A nanobody against Sjögren's syndrome/scleroderma autoantigen 1

A proline in a short loop between two cysteines marks one side of the site studied here, on Sjögren's syndrome/scleroderma autoantigen 1 from Thermoprotei. Nearby, an extended stretch of the target leads into a helix. Every structure and binding outcome described below came from computation, not experiment.

Target sequence: MEAEVDPVKKMAELIKAGAVMLAETCPYPGCGLPLFRLKTGEVVCPVHGRVYLVKTEEEARAVKTSVSLAMTLDRIEERALMEMNAMLSERGEIDPTELIRWLEVVERVRRIKSVIASRPSSTK

Starting nanobody sequence: QLQLVESGGGLVQAGGSMRLSCAASGSIINDAMGWHRQAPGKQRELVAVIENGRTYYDDSVKGRFTISRDNTKNTVYLQMNSLKVEDTAVYYCARAMVDGPIIMYWGQGTQVTVSS

Predicted structure:
Amino acid sequence: MEAEVDPVKKMAELIKAGAVMLAETCPYPGCGLPLFRLKTGEVVCPVHGRVYLVKTEEEARAVKTSVSLAMTLDRIEERALMEMNAMLSERGEIDPTELIRWLEVVERVRRIKSVIASRPSSTK
Amino acid sequence: QLQLVESGGGLVQAGGSMRLSCAASGSIINDAMGWHRQAPGKQRELVAVIENGRTYYDDSVKGRFTISRDNTKNTVYLQMNSLKVEDTAVYYCARAMVDGPIIMYWGQGTQVTVSS
Repeated sequence: MEAEVDPVKKMAELIKAGAVMLAETCPYPGCGLPLFRLKTGEVVCPVHGRVYLVKTEEEARAVKTSVSLAMTLDRIEERALMEMNAMLSERGEIDPTELIRWLEVVERVRRIKSVIASRPSSTK
Repeated sequence: QLQLVESGGGLVQAGGSMRLSCAASGSIINDAMGWHRQAPGKQRELVAVIENGRTYYDDSVKGRFTISRDNTKNTVYLQMNSLKVEDTAVYYCARAMVDGPIIMYWGQGTQVTVSS
């Protein structure tokens, strides 16, 4: 019901933060707001957040796969931390084998995220 | 390599009709497909969008333009009727993948010129 985002206010905030308004507009249905390039090089819609501008379907699939993997890895890490916290909060005894398994999950997740973060993007 | 190929543009008299086509190289069934236009000296503006059978139109073209899609041909169409001189612009087919991250691209555009 209630609109959380005031587009004019968000655009003013982006400009104050040094973002540059682009000629391109947000393609999300019903939007059409101008896109902004942040100092980091990322492109955002004031309302819809990060937008990936690519040139080909192959690039689009690669970005979709990479971003979806990162999101899944974040969820896995969050779940692992929740499980370990639950073990620490309950009763008096901890199963070291189960704890070690969760720590290995976190270690593996963080290693994969490091590899993803070090690869250059093909988006403009 | 272009993934979206627009066609059907050209010169037409005011009051006339024109149909634009946009062919994609891959399946568009789960995507938001649309048309944008940019007139000389103006910003690119949204014209029409189709997603999951829902359609959206800019007020300036509502009732005159119809967007449609053929998922078996991975093609989106824009039927433009009752054309006005102010409809003169380069029309761009746009594809947005909105299942997850918002990813978009569009073609090189096709010129539509409406003469009085």

Residues are numbered sequentially along each chain, without an antibody numbering scheme. In the starting model, binder residues 102 to 104, in CDR3, formed backbone hydrogen bonds with target Tyr52 and Val54. Binder Ala32 and Val49 touched the target's loop proline, Pro29, and binder Arg95 formed a salt bridge with Glu57 in the target helix.

Under V49A, the predicted interface became neither appreciably stronger nor weaker. Binder Val49, in CDR2, had rested on target Pro29, whereas alanine made no steady contact. Elsewhere, binder Leu2 gained a backbone hydrogen bond with target Glu57. The valine contact was apparently either minor or compensated for, and the starting design remained the running best.

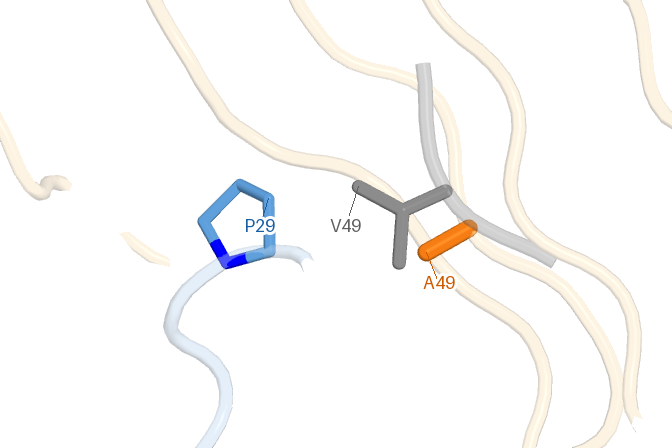
V49A beside target Pro29, with the old side chain in gray, the new one in orange and the target in blue. Here and below, any dashes link polar atoms that lie close in one sampled model; a bond that most other predictions lack is treated as absent in the text.

With Y105R swapped in, the nanobody ended up a stronger predicted binder. In CDR3, Tyr105 had lain against target Val54, Thr56, Glu57 and Ala60. Arginine kept Val54 and Ala60 and formed a salt bridge with Glu57, while binder His36 and Gln43 gained hydrogen bonds and Ser25 lost one. A flexible, positive side chain probably suited this acidic spot better than a bulky ring. The swap was carried forward.

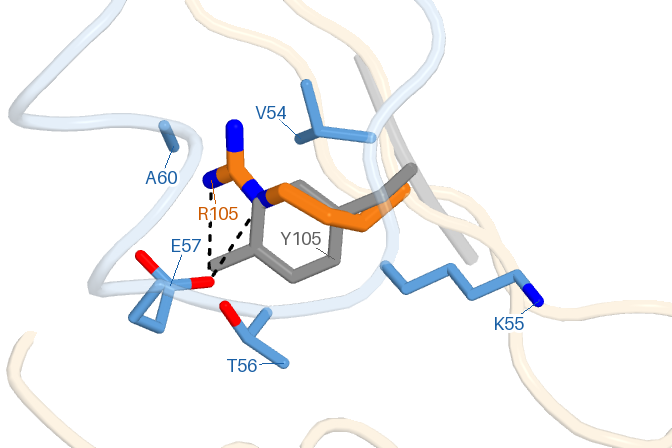
Y105R with target Val54, Thr56, Glu57 and Ala60.

Introducing I103A greatly decreased the predicted affinity. Binder Ile103, in CDR3, had sat among target Tyr52, Val54, Ala60, Val63 and Lys64, where the extended stretch meets the helix. The mutant could not be placed reliably on the target, plausibly because a lone methyl group left this largely hydrophobic pocket unfilled.

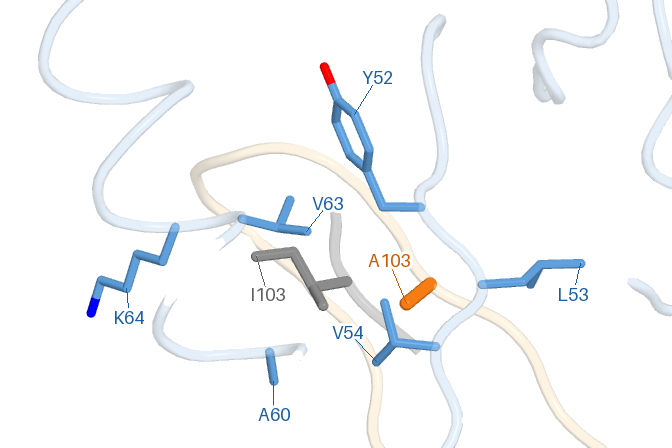
I103A laid onto the earlier design's pose, with target Tyr52, Val54, Ala60, Val63 and Lys64.

V49L made the nanobody bind far worse in the prediction. Valine had touched target Pro29, but with leucine no dependable binding arrangement emerged. Since alanine had been tolerated here, the likely difficulty was the longer reach of leucine against a rigid proline ring.

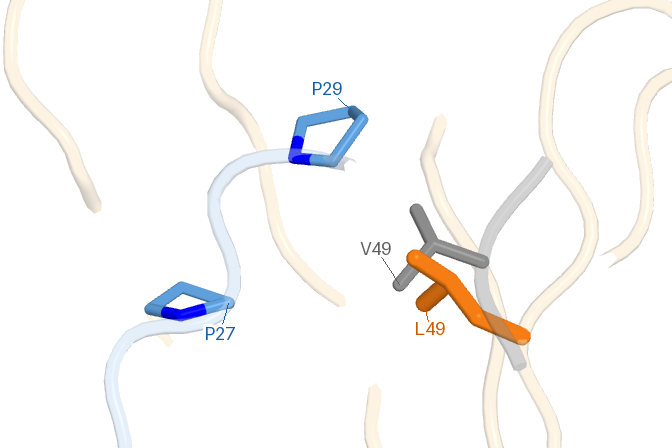
V49L with target Pro27 and Pro29.

As a variant of the running best, M104A was a stronger predicted binder. Met104, in CDR3, had touched target Pro27 and Leu53. Alanine gave up Leu53 but kept Pro27 and the backbone hydrogen bonds to target Tyr52 and Val54. Binder Ala32 and Tyr56 now reached target Pro29, and binder Leu46 reached target Gly30, although binder Gln3 left Glu57. The smaller side chain may have let the target loop settle closer. This mutant became the running best.

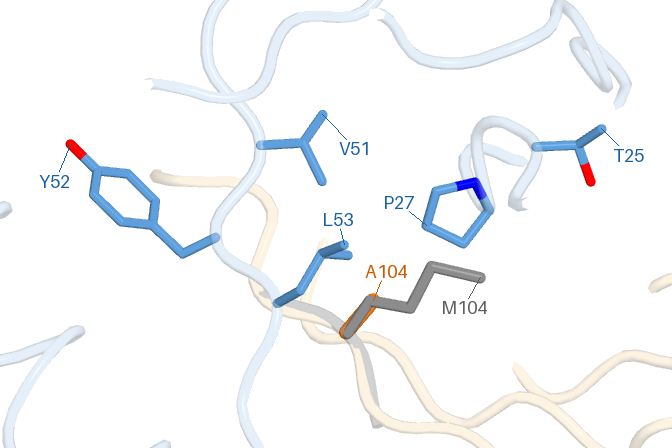
M104A with target Pro27, Val51, Tyr52 and Leu53.

Under A104Q, the computed interface became far weaker. Alanine had fitted against target Pro27 while its backbone paired with the target, but the glutamine mutant had no trustworthy placement. A longer, polar side chain probably crowded that pairing or buried an amide without partners.

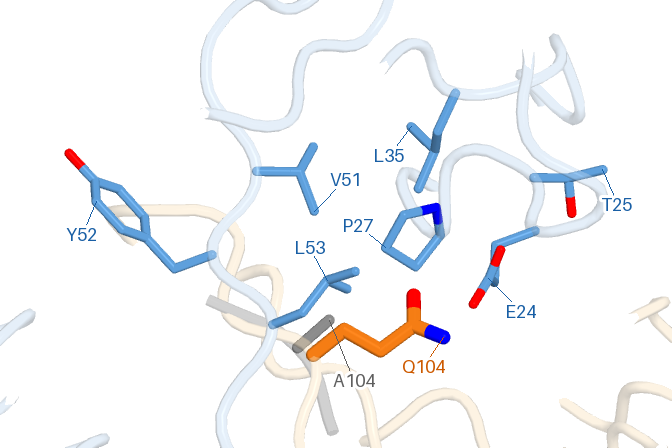
A104Q with target Thr25, Pro27, Val51 and Leu53.

With V98L swapped in, the nanobody was predicted to bind much like the running best. Leucine touched target Tyr28 and Pro29, as valine had from this CDR3 position. Binder Ala32 and Glu51 slipped off Pro29, while binder Gln3 gained a hydrogen bond to the backbone of target Glu57. The extra carbon brought no evident benefit, and valine stayed.

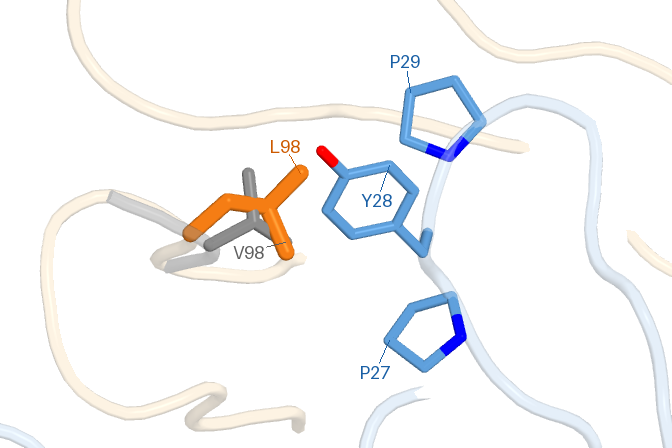
V98L with target Pro27, Tyr28 and Pro29.

Introducing I103D sharply lowered the expected affinity. Isoleucine had filled the pocket between target Tyr52, Val54 and the helix, and no convincing complex was found with aspartate. Burying a carboxylate means stripping away its water, a cost that nonpolar walls were unlikely to repay.

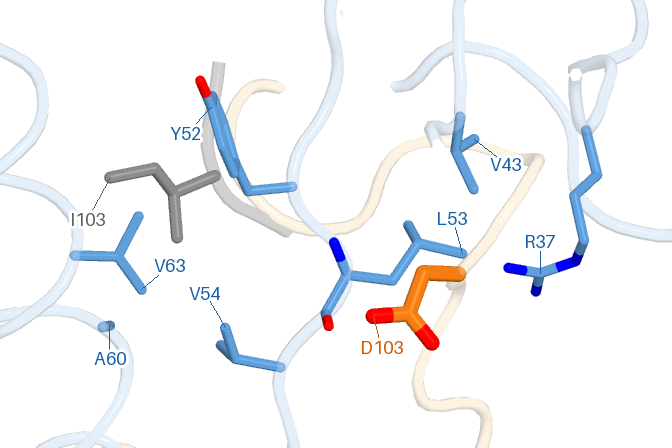
I103D laid onto the earlier design's pose, with target Tyr52, Val54, Ala60 and Val63.

A104E made the modelled binding far worse. Whereas alanine had nestled against target Pro27, glutamate left the binder's position uncertain. Neutral glutamine had also fared badly and methionine had been accommodated, so length combined with polarity seemed a better explanation than charge alone.

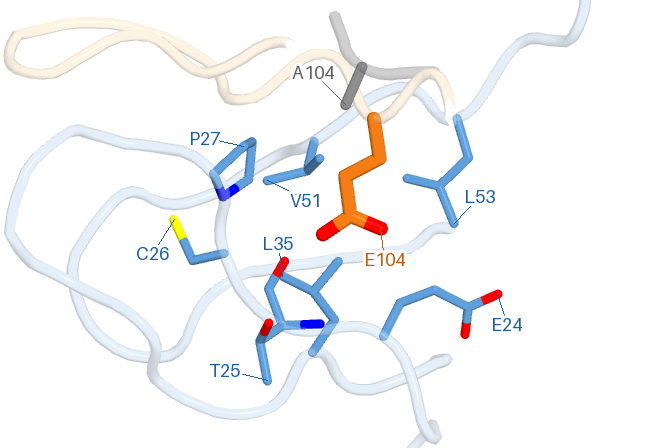
A104E laid onto the earlier design's pose, with target Glu24, Pro27, Val51 and Leu53.

The double mutant V49T and R105S was predicted to be about as effective a binder as the running best. Threonine, similar in shape to valine, kept the contact with target Pro29. Serine held target Val54 but lost Ala60 and the salt bridge to Glu57. Binder Arg44 and Trp106 gained contact with target Thr25, while binder Tyr56, Met97 and Pro101 lost target Pro29, Ala60 and Met71, respectively. The salt bridge from position 105 thus appeared dispensable in this combination. Neither swap was kept.

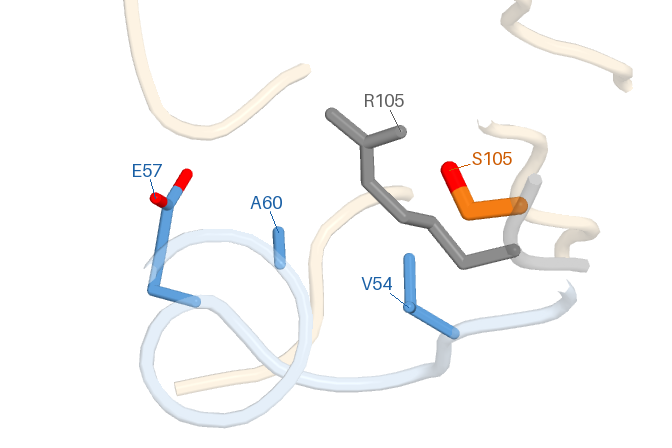
R105S with target Val54, Glu57 and Ala60.

Under I102W, the predicted interface became much weaker. Ile102, in CDR3, had fitted among target Pro27, Tyr28, His48 and Val51, with its backbone bonded to target Tyr52. The mutant settled into no reliable orientation. The indole was probably too large to occupy that space while the backbones stayed paired.

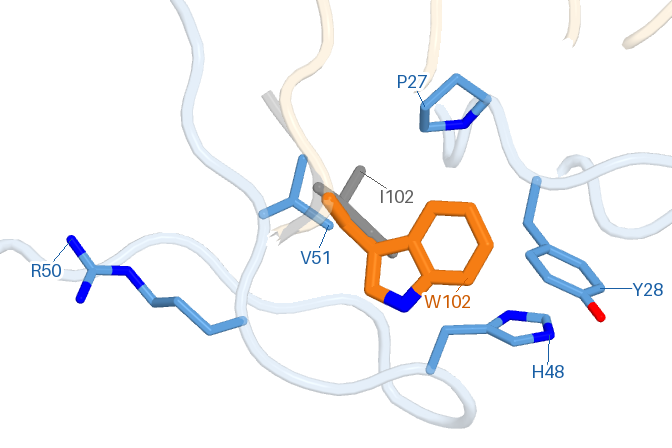
I102W with target Pro27, Tyr28, His48 and Val51.

With V49L swapped in again, now alongside Ala104, the nanobody ended up a far weaker predicted binder. This time leucine could be seen touching target Pro29, as valine had. However, binder Leu46 lost target Gly30, and binder Met97 and Pro101 lost target Ala60 and Met71. The added bulk may have nudged the whole binder out of its seat.

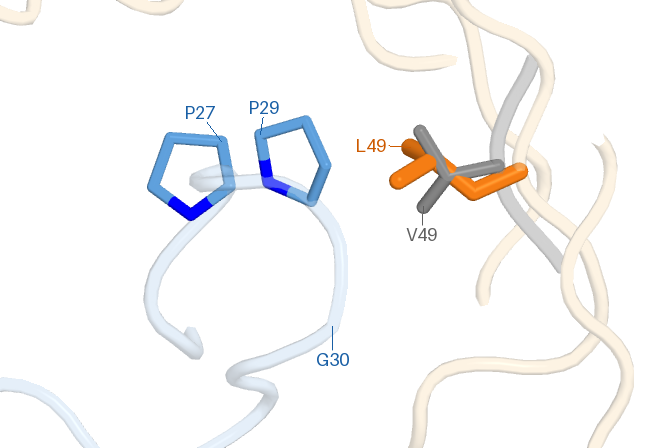
V49L with target Pro27, Pro29 and Gly30.

Introducing P101V greatly decreased the computed affinity. Pro101, in CDR3, had lain against target Tyr52, Val67 and Met71. Valine lost Met71, and binder Met97 lost target Ala60. The same losses had been tolerated in the V49T and R105S mutant, so the contacts explained little. Proline restricts the backbone and may have held CDR3 in a shape ready to pair with the target.

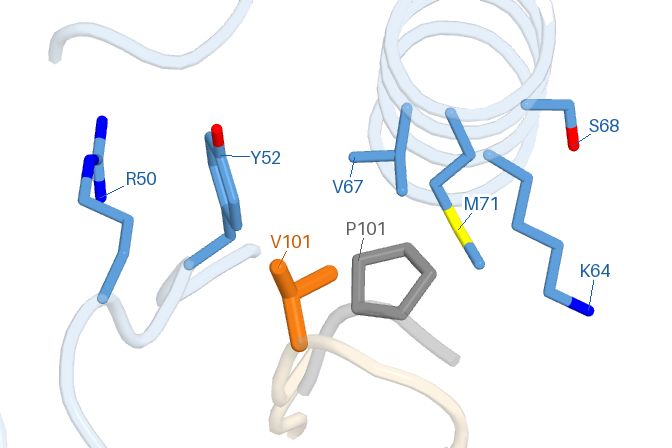
P101V with target Tyr52, Val67 and Met71.

Together, R95K and R105K made the nanobody bind far worse in the model. Both CDR3 arginines had formed salt bridges with target Glu57. Binder Lys95 only grazed that residue, binder Lys105 lay against target Lys55 instead, and contacts with target Ala60 and Met71 disappeared. Positive charge alone was evidently insufficient, perhaps because lysine lacks the broad hydrogen-bonding edge of arginine. The loss could not be assigned to either swap alone.

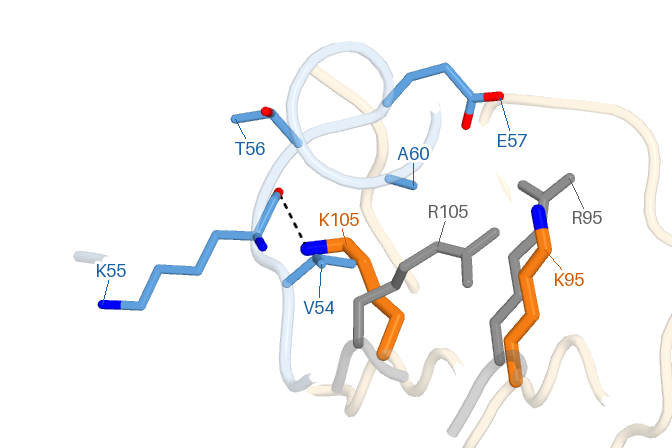
R95K and R105K with target Val54, Lys55, Glu57 and Ala60.

As a variant of the running best, the mutant with E51Y and A94L was a stronger predicted binder. In CDR2, Tyr51 touched target Pro29 as glutamate had, and aromatic rings generally stack well on proline. In CDR3, Leu94 reached target Pro27, where alanine had made no lasting contact. Binder Arg44 gained target Thr25 and binder Pro101 traded target Met71 for Lys64, while binder Ala32 and Leu46 lost target Pro29 and Gly32. Better nonpolar cover for the prolines was a plausible cause, though neither swap was tested alone. Both were carried forward.

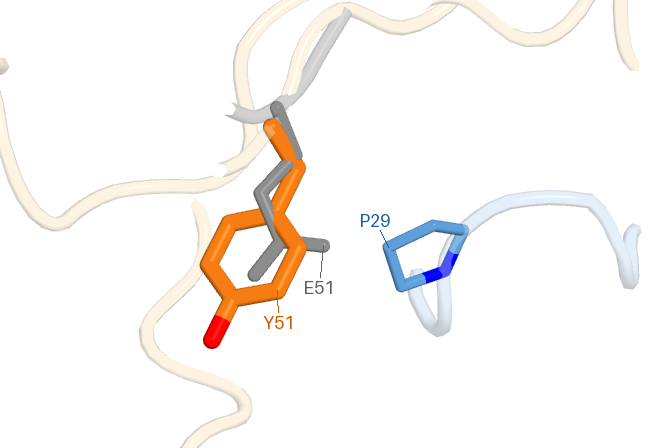
E51Y with target Pro29.

Under Y51M and I103V, the modelled interface stayed about as strong. Methionine took over the contact with target Pro29. Valine held target Tyr52, Val54 and Ala60 but fell short of Val63 and Lys64. Binder Ala32 regained Pro29, and binder Gln43 and Arg44 engaged target Ala23. Unlike alanine or aspartate, a branched hydrophobic residue at 103 seemed to fill enough of the pocket, at least in this pairing. The running best was unchanged.

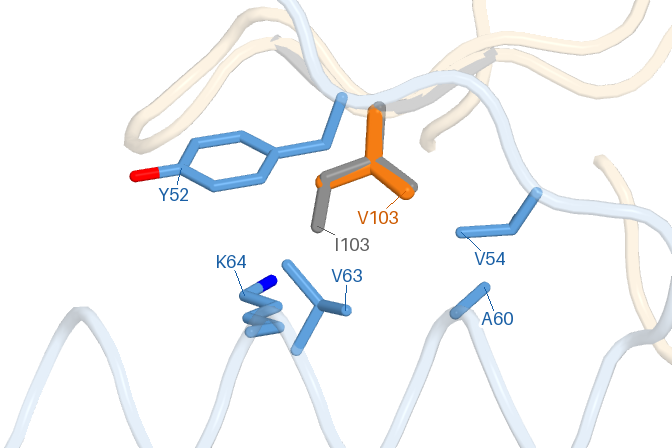
I103V with target Tyr52, Val54, Ala60, Val63 and Lys64.

With V98P and R105Y swapped in, the nanobody ended up a weaker predicted binder. Proline kept the contacts of valine with target Tyr28 and Pro29. Tyrosine lay along target Val54, Lys55 and Thr56, left Ala60, and replaced the salt bridge to Glu57 with a hydrogen bond. Binder Arg95, Met97 and Pro101 also lost packing against the target helix. The result agreed with the earlier preference for arginine over tyrosine, although the proline may have contributed. Neither swap was kept.

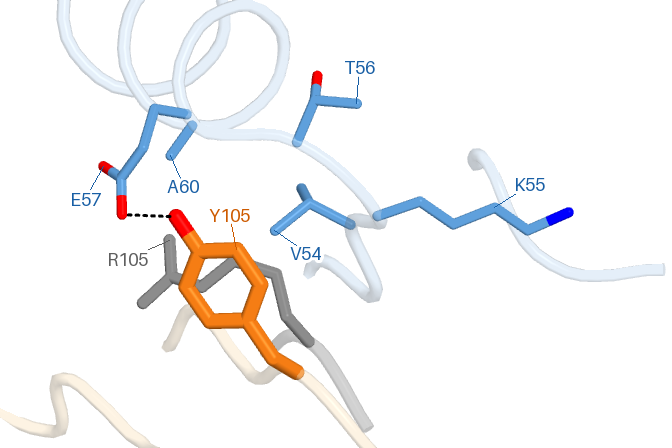
R105Y with target Val54, Lys55, Thr56, Glu57 and Ala60.

The best design overall carried E51Y, A94L, M104A and Y105R. It was predicted to bind far better than the starting nanobody, and its interface was modelled with confidence.

Final sequence: QLQLVESGGGLVQAGGSMRLSCAASGSIINDAMGWHRQAPGKQRELVAVIYNGRTYYDDSVKGRFTISRDNTKNTVYLQMNSLKVEDTAVYYCLRAMVDGPIIARWGQGTQVTVSS

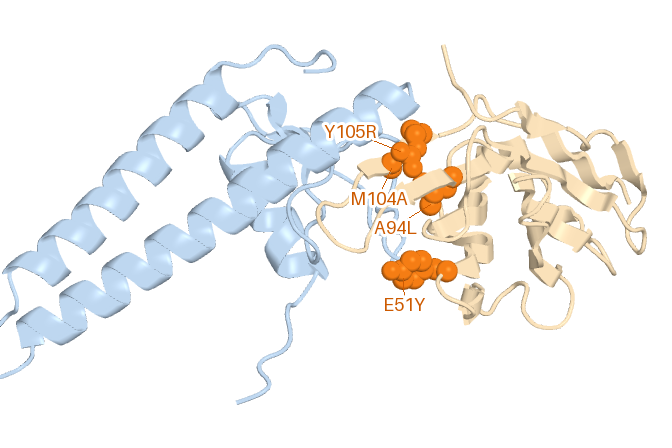
The final complex, with the target in pale blue, the binder in pale orange and the side chains that differ from the start as orange spheres.

For this target, the predictions favored a CDR3 that paired its backbone with target Tyr52 and Val54 and carried closely fitted side chains: proline at 101, isoleucine at 102, a branched hydrophobic residue at 103 and a small alanine at 104. Target Glu57 was well served by binder Arg95 and Arg105, although serine at 105 was tolerated in one combination. Over target Pro27 and Pro29, the models favored binder Leu94 and Tyr51 together, with nothing larger than valine at 49. The changes to avoid were leucine at 49, valine at 101, tryptophan at 102, a tiny or acidic residue at 103, a long polar residue at 104, and lysines in place of both arginines.